Q: A loop glutamate, met by several binder side chains at once, marks this site on the POTRA domain of Corynebacterium glutamicum cell division protein FtsQ.

The target is: LKVGNIEVTGATRTDPDQVLEVSGIVEGENLFRVDATAAGQNIVELPWVKSVTVNRALPSTITVELTER

The starting nanobody is: QVQLQESGGGLVQAGGSLRLSCAASGTTSNIDLMGWYRQAPGKEREFVATISRRGITKYADSVKGRFTISRDNAKNTVYLQMNSLKPEDTAVYYCAVRWLLRGPPVSTTAYWGQGTQVTVSS

In silico complex, binder last:
């Protein structure tokens, strides 16, 4: 299974382009080899991000759910 | 929405160089990440390199130090400079872009070119 798309929710003050950039997740990579923990660690360092959850939604989606300060 | 046109492939001897180009047309303001993938016969398509709108690059380990990705945002064109080519680099090379569907939620879609053949002879 491959990453087909990434969905970002909760990014109102945070630029979703920046979330995608720091996540390091690339479309077409193996869905189960994506390091969701590392992606979350990178995203949570963004200034307005209080918390983040990075999950796999089969068959091909990575979801990124932010809570902002 | 987006059309991609690759160019620059061909036949080259090991140790040689090639430069690939890919121009995007259509709704290009939504393009975020641009990149290159490759597929050798009998193998799965693999990541080669990507470059963000801000110029942040990522490379597969197998090409680091030999390949350089760049982009011209004004021309919506991504380039791959391939130096020190090896027979194992032989593949069809595909241009790809991440296209953003903006709204809540923000979602990505990938668009792919038709590919350009790179053949490296020993």
């Amino acid at each position: 299974l491959k990453v087909g798309n990434i969905e970002v929710t909760g990014a109102t003050r945070t630029d979703p382009d920046q979330v995608l950039e720091v996540s390091g997740i690339v479309e077409g990579e193996n869905l189960f080899r994506v390091d969701a923990t590392a992606a979350g660690q990178n995203i949570v360092e963004l200034p307005w991000v209080k918390s983040v959850t990075v999950n796999r939604a089969l068959p091909s989606t990575i979801t990124v759910e932010l809570t902002e300060r | 929405q987006v059309q991609l046109q690759e160019s620059g492939g061909g036949l080259v001897q090991a140790g040689g160089s090639l430069r690939l180009s890919c121009a995007a047309s259509g709704t290009t303001s939504n393009i975020d990440l641009m990149g290159w993938y490759r597929q050798a016969p009998g193998k799965e398509r693999e990541f080669v390199a990507t470059i963000s709108r801000r110029g942040i690059t990522k490379y597969a380990d197998s090409v680091k130090g030999r390949f350089t990705i760049s982009r011209d945002n004004a021309k919506n064109t991504v380039y791959l400079q391939m130096n020190s080519l090896k027979p194992e680099d032989t593949a069809v090379y595909y241009c790809a872009v991440r296209w953003l569907l903006r709204g809540p939620p923000v979602s990505t879609t990938a668009y792919w070119g038709q590919g350009t053949q790179v053949t490296v002879s020993s």

How do they meet?

A: That glutamate, Glu27, pairs with the binder's Arg98. The binder's CDR3 runs along the target strand at Ile6 and Val8, while CDR2 faces the acidic helix at Glu21. Numbering is sequential, with no antibody scheme. All structures and binding outcomes here are predicted, not measured.

Q: The first round is I56N/P105V/S107F. The binder's Ile56 rests on target Glu21, Pro105 rests on Thr9, and Ser107 grazes the strand. What happens?

A: It comes out far behind in the prediction, with no reliable placement. A bulky phenylalanine might crowd the strand, but the three swaps cannot be separated.

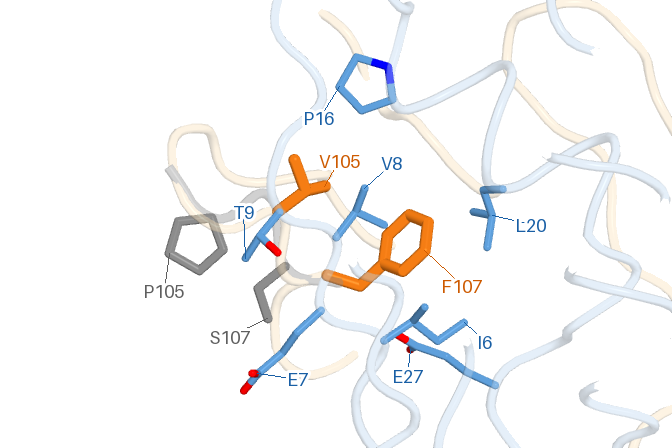
S107F and P105V near target Ile6 to Thr9, with old side chains gray, new ones orange and target residues blue. In every panel, a dashed line is a polar contact in that particular model; the text follows the consensus of the predictions, so the two can differ.

Q: And S52F, where the CDR2 serine touches and hydrogen-bonds to target Glu21?

A: The prediction puts it well behind. Phe52 lies against target Leu20 and Glu21 without that bond, and binder Arg98 loses its bond to the target's Ile25 backbone. The ring probably shifts the fit.

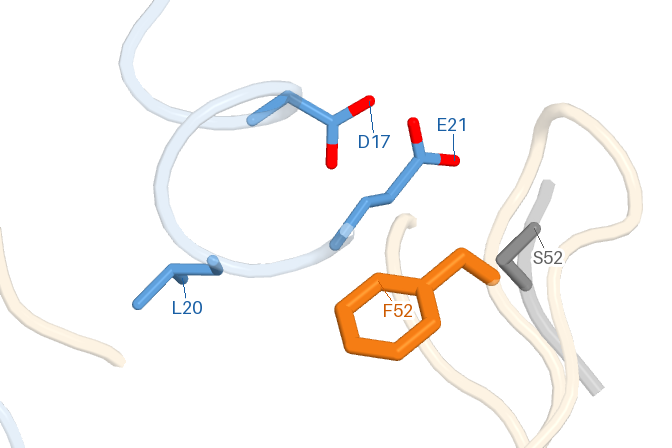
S52F with target Asp17, Leu20 and Glu21.

Q: In CDR3, Val106 pairs backbones with target Val8 and sits against Pro16. What about V106R?

A: It falls far behind, and no dependable pose emerges. A long, charged side chain may be unsuited to this nonpolar spot.

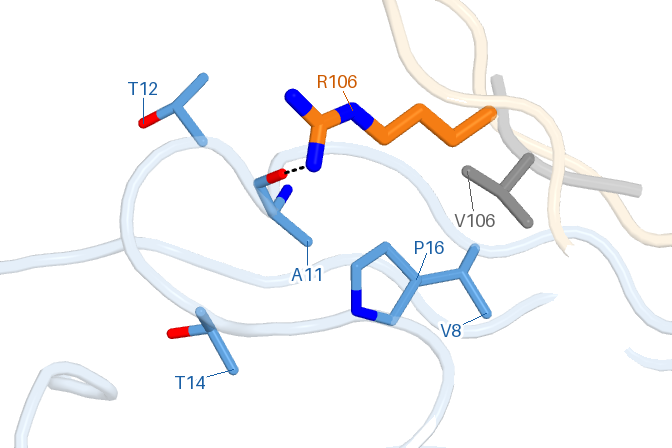
V106R with target Val8 and Pro16.

Q: Binder Thr108 bonds to the target's Ile6 backbone through both its main chain and its hydroxyl, bonds to Glu27 and touches Leu20. How does T108Q fare?

A: It trails by a wide margin. Gln108 bonds to target Asn5, Ile6 and Glu27, but the backbone pairing and Leu20 contact disappear. Its extra length seems to disturb the close fit along the strand.

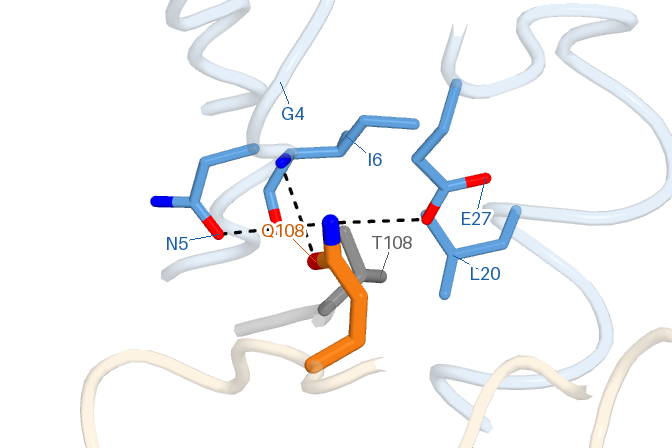
T108Q with target Asn5, Ile6, Leu20 and Glu27.

Q: S52G/R102D/T108G changes that serine and threonine, plus the binder arginine paired with target Asp17. Where does it land?

A: Far behind in the prediction, without a credible pose. Two bonding hydroxyls vanish and an acid replaces a base near an acidic helix, and any of these could contribute.

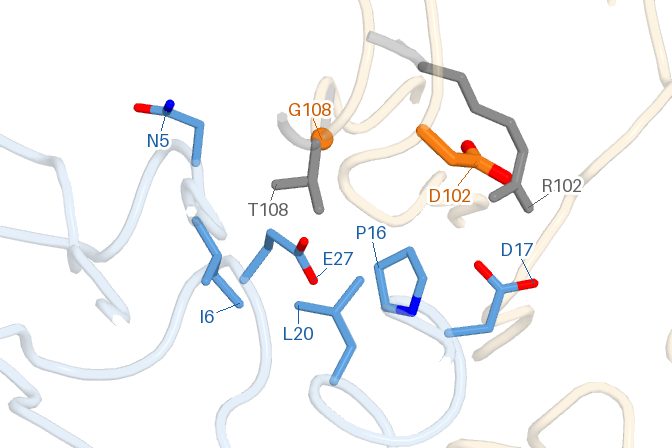
T108G and R102D, overlaid on the earlier design's pose, near target Ile6, Asp17 and Glu27.

Q: What of S52I/R102P/S107N, at binder residues meeting target Glu21, Asp17 and, lightly, the strand?

A: This one comes out well behind. Asn107 gains hydrogen bonds to target Asn5 and Glu7, but Ile52 cannot bond to Glu21 and Pro102 makes no lasting contact. Binder Arg54 also loses target Asp15. The losses around the helix apparently outweigh the gains.

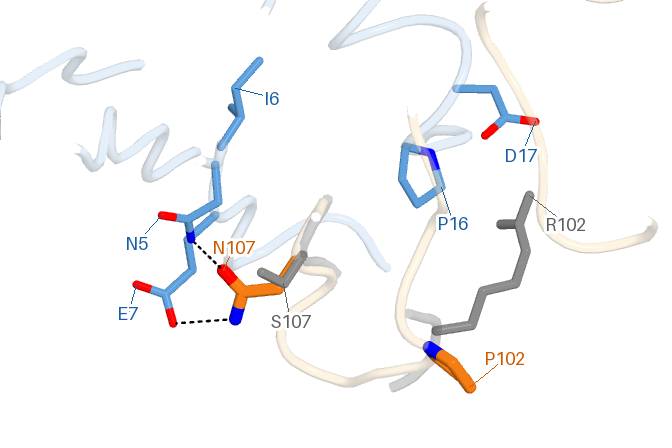
S107N and R102P near target Asn5, Glu7 and Asp17.

Q: T109I changes a CDR3 residue with no consistent target contact. Does it matter?

A: It comes out ahead in the prediction and joins the working design. Ile109 makes no consistent contact either, so the interface offers no explanation.

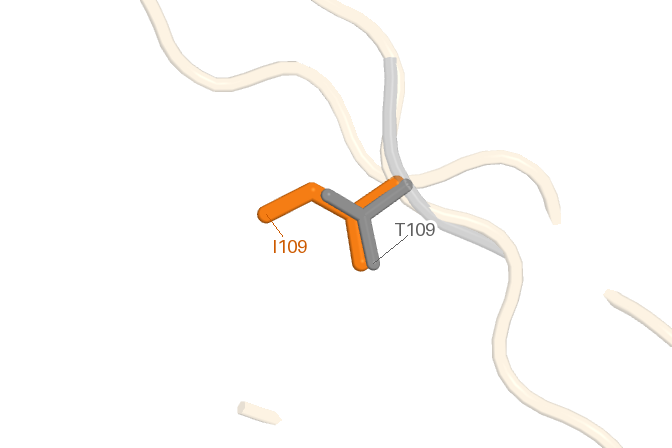
T109I, with no target residue near enough to draw.

Q: Binder Arg98 salt-bridges target Glu27, bonds to the Ile25 backbone and leans on Leu20. What does R98I do?

A: It drops far behind. Ile98 only touches Glu27. Arginine's reach and charge, which tie the target's loop and helix to one side chain, are probably what is missing.

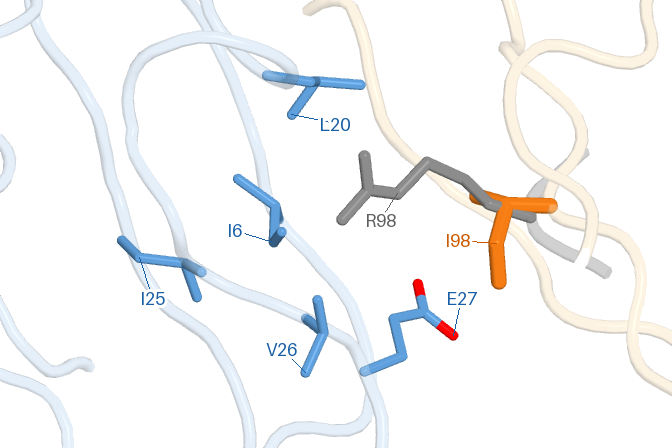
R98I with target Leu20, Ile25 and Glu27.

Q: Next is R53F/V106I/T108V. Binder Arg53 has no regular partner, while Val106 and Thr108 hold the target strand. The result?

A: The prediction leaves it far behind, with no trustworthy pose. Valine has threonine's shape without its hydroxyl, a plausible cost, though the other swaps may contribute.

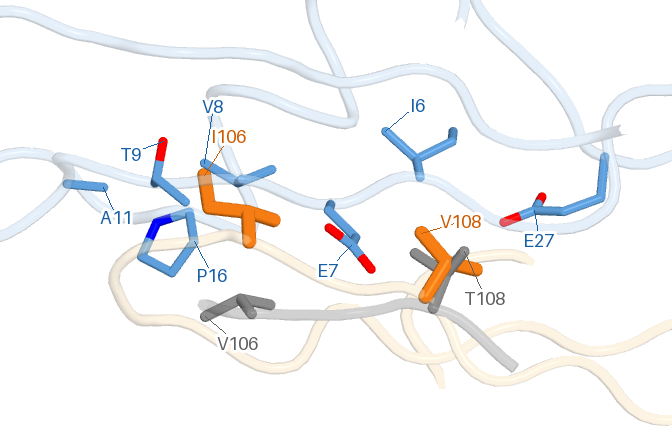
T108V and V106I, overlaid on the earlier design's pose, near target Ile6, Val8 and Pro16.

Q: And T28I/P105V/A110Q? The binder's Thr28, in CDR1, has no stable contact, Pro105 touches target Thr9, and Ala110 touches Glu27.

A: This comes out ahead, and all three enter the working design. Val105 covers target Glu7 as well as Thr9, Gln110 stays against Glu27, and Ile28 still has no partner. Binder Thr50 also gains contact with target Val26. Broader packing may help, though no swap can be credited alone. Valine at 105 is evidently tolerable, despite the first round.

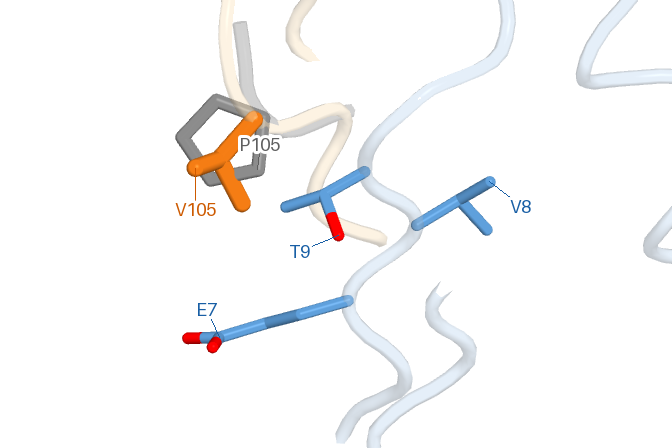
P105V with target Glu7, Val8 and Thr9.

Q: What about T108L, replacing the threonine bonded to target Ile6 and Glu27?

A: It ends up far behind in the prediction. Leu108 touches Ile6 but makes none of those hydrogen bonds. As with glutamine, a larger side chain appears to disrupt the backbone pairing.

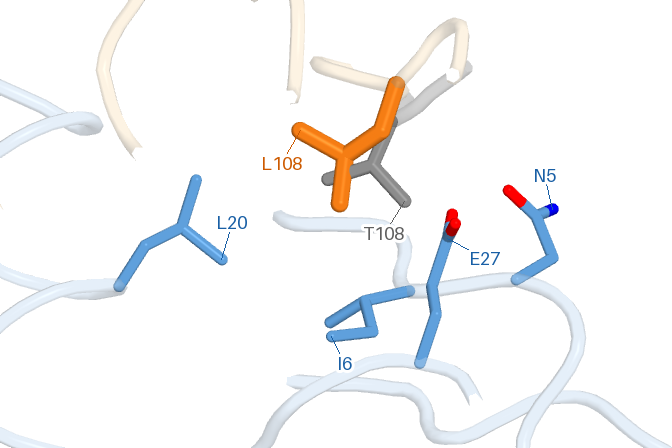
T108L with target Ile6, Leu20 and Glu27.

Q: In S52I/R54E/V106Y, binder Ser52 and Arg54 both engage target Glu21, the latter by a salt bridge, and Val106 meets Val8 and Pro16. How does it go?

A: It comes out a long way behind. Tyr106 keeps valine's contacts, so a large residue can fit there. Ile52 loses the hydrogen bond, and Glu54 puts negative charge beside Glu21. Repulsion is a likely contributor, though untested alone.

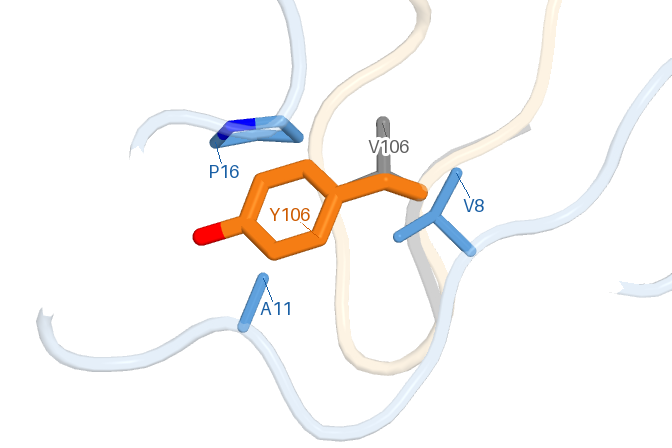
V106Y with target Val8 and Pro16.

Q: S107D/T108V/Q110G alters binder residues that brush target Glu7, bond to Ile6 and touch Glu27, respectively. What follows?

A: It lands far behind, with no convincing placement. Possible causes include an acid near Glu7, the missing hydroxyl at 108 and lost packing at 110.

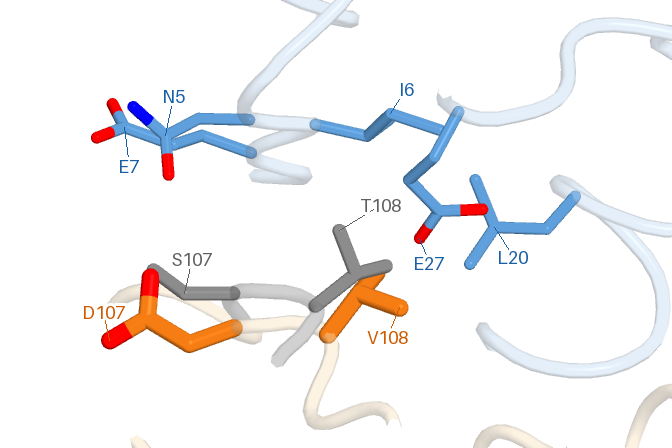
T108V and S107D near target Ile6, Glu7 and Glu27.

Q: V105P/T108V/Q110A restores two starting residues and changes Thr108. These positions meet target Glu7 and Thr9, Ile6, and Glu27. What is predicted?

A: It finishes well behind the working design. Pro105 keeps both contacts, while Ala110 loses Glu27. Val108 preserves the backbone pairing with Ile6 but lacks the hydroxyl's bonds. That suggests shape alone is insufficient, although the reversions cloud the comparison.

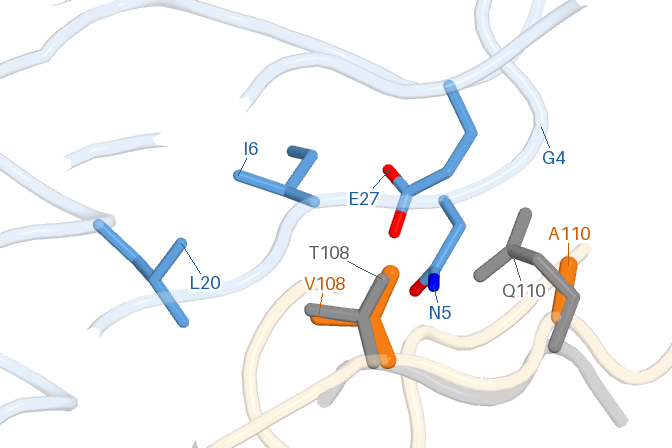
T108V and Q110A near target Asn5, Ile6 and Glu27.

Q: And Q110K, at the binder glutamine lying against target Glu27?

A: It comes out behind in the prediction. Lys110 touches Glu27 without forming a salt bridge, and binder Arg102 switches from target Asp17 to Asp15. The added charge finds no partner, but the contacts do not clearly explain the decline.

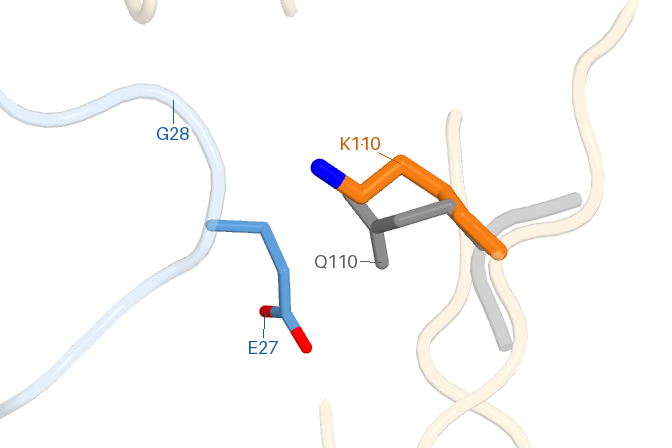
Q110K with target Glu27 and Gly28.

Q: Binder Asp32, in CDR1, sits close to target Asp17. What does D32G do?

A: The prediction puts it ahead, and the working design takes it on. Gly32 only skims Asp17, so relief of repulsion between two acids is the likely reason. Binder Arg54 gains a backbone hydrogen bond to target Glu21. The gain comes despite binder Ile56, Arg102 and Thr108 losing their links to target Glu21, Asp17 and Glu27, respectively.

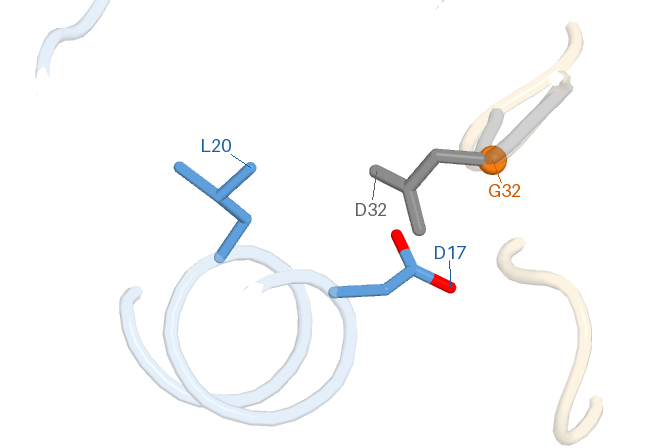
D32G with target Asp17 and Leu20.

Q: What about S52K, where the serine now simply rests against target Glu21?

A: It comes out far behind, with no reliable pose. Lysine complements the helix's charge but, like phenylalanine, is probably too large here.

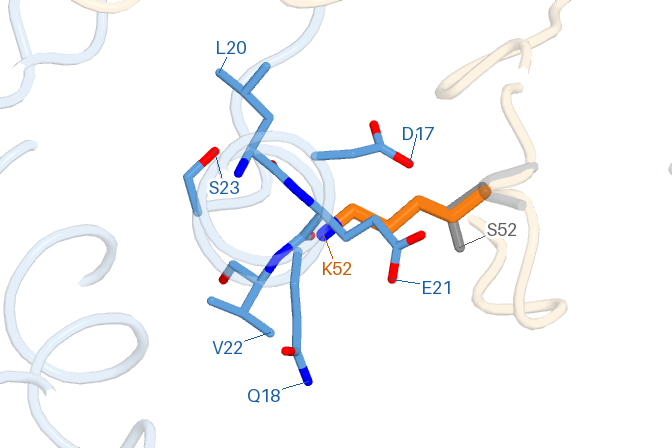
S52K, overlaid on the earlier design's pose, near target Asp17, Leu20 and Glu21.

Q: Which design is best overall?

A: The one carrying T28I/D32G/P105V/T109I/A110Q, which comes out far ahead of the start, with a confidently predicted interface.

Its sequence is: QVQLQESGGGLVQAGGSLRLSCAASGTISNIGLMGWYRQAPGKEREFVATISRRGITKYADSVKGRFTISRDNAKNTVYLQMNSLKPEDTAVYYCAVRWLLRGPVVSTIQYWGQGTQVTVSS

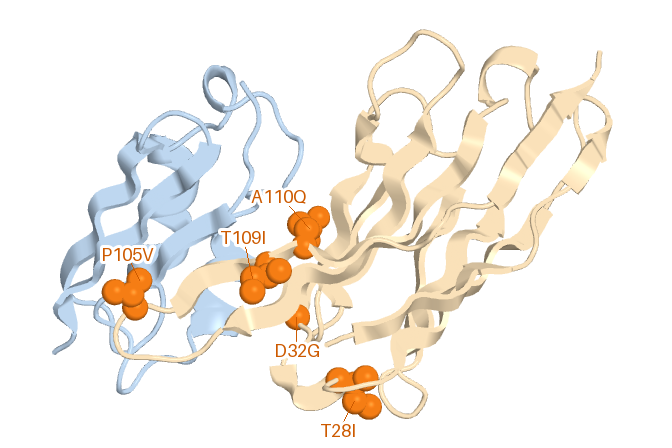
The final complex, with the target pale blue, the binder pale orange and changed side chains as orange spheres.

Q: What does this target want from a binder?

A: Along the strand, the predictions favor backbone pairing from binder positions 106 and 108 to target Val8 and Ile6. They prefer threonine at 108, small and able to bond through its hydroxyl, with valine at 106 against Pro16 and valine at 105 over Glu7 and Thr9.

At the target's loop, they favor the long, positive Arg98 reaching Glu27 and Ile25, with neutral Gln110 alongside. Binder Tyr37 and Lys58 bond to that loop's backbone, Phe47 and Thr50 cover Val26, and Glu44 pairs with target Lys2, though none of these was varied.

At the helix, the favored design has Arg54 bridging target Asp15, Asp17 and Glu21, Leu100 against Leu20, a small serine at 52 and no acid at 32. The predictions argue against acids facing this helix, bulk at 52 or 108, and positive charge added merely because the target is acidic, since it fares worse at 52, 106 and 110.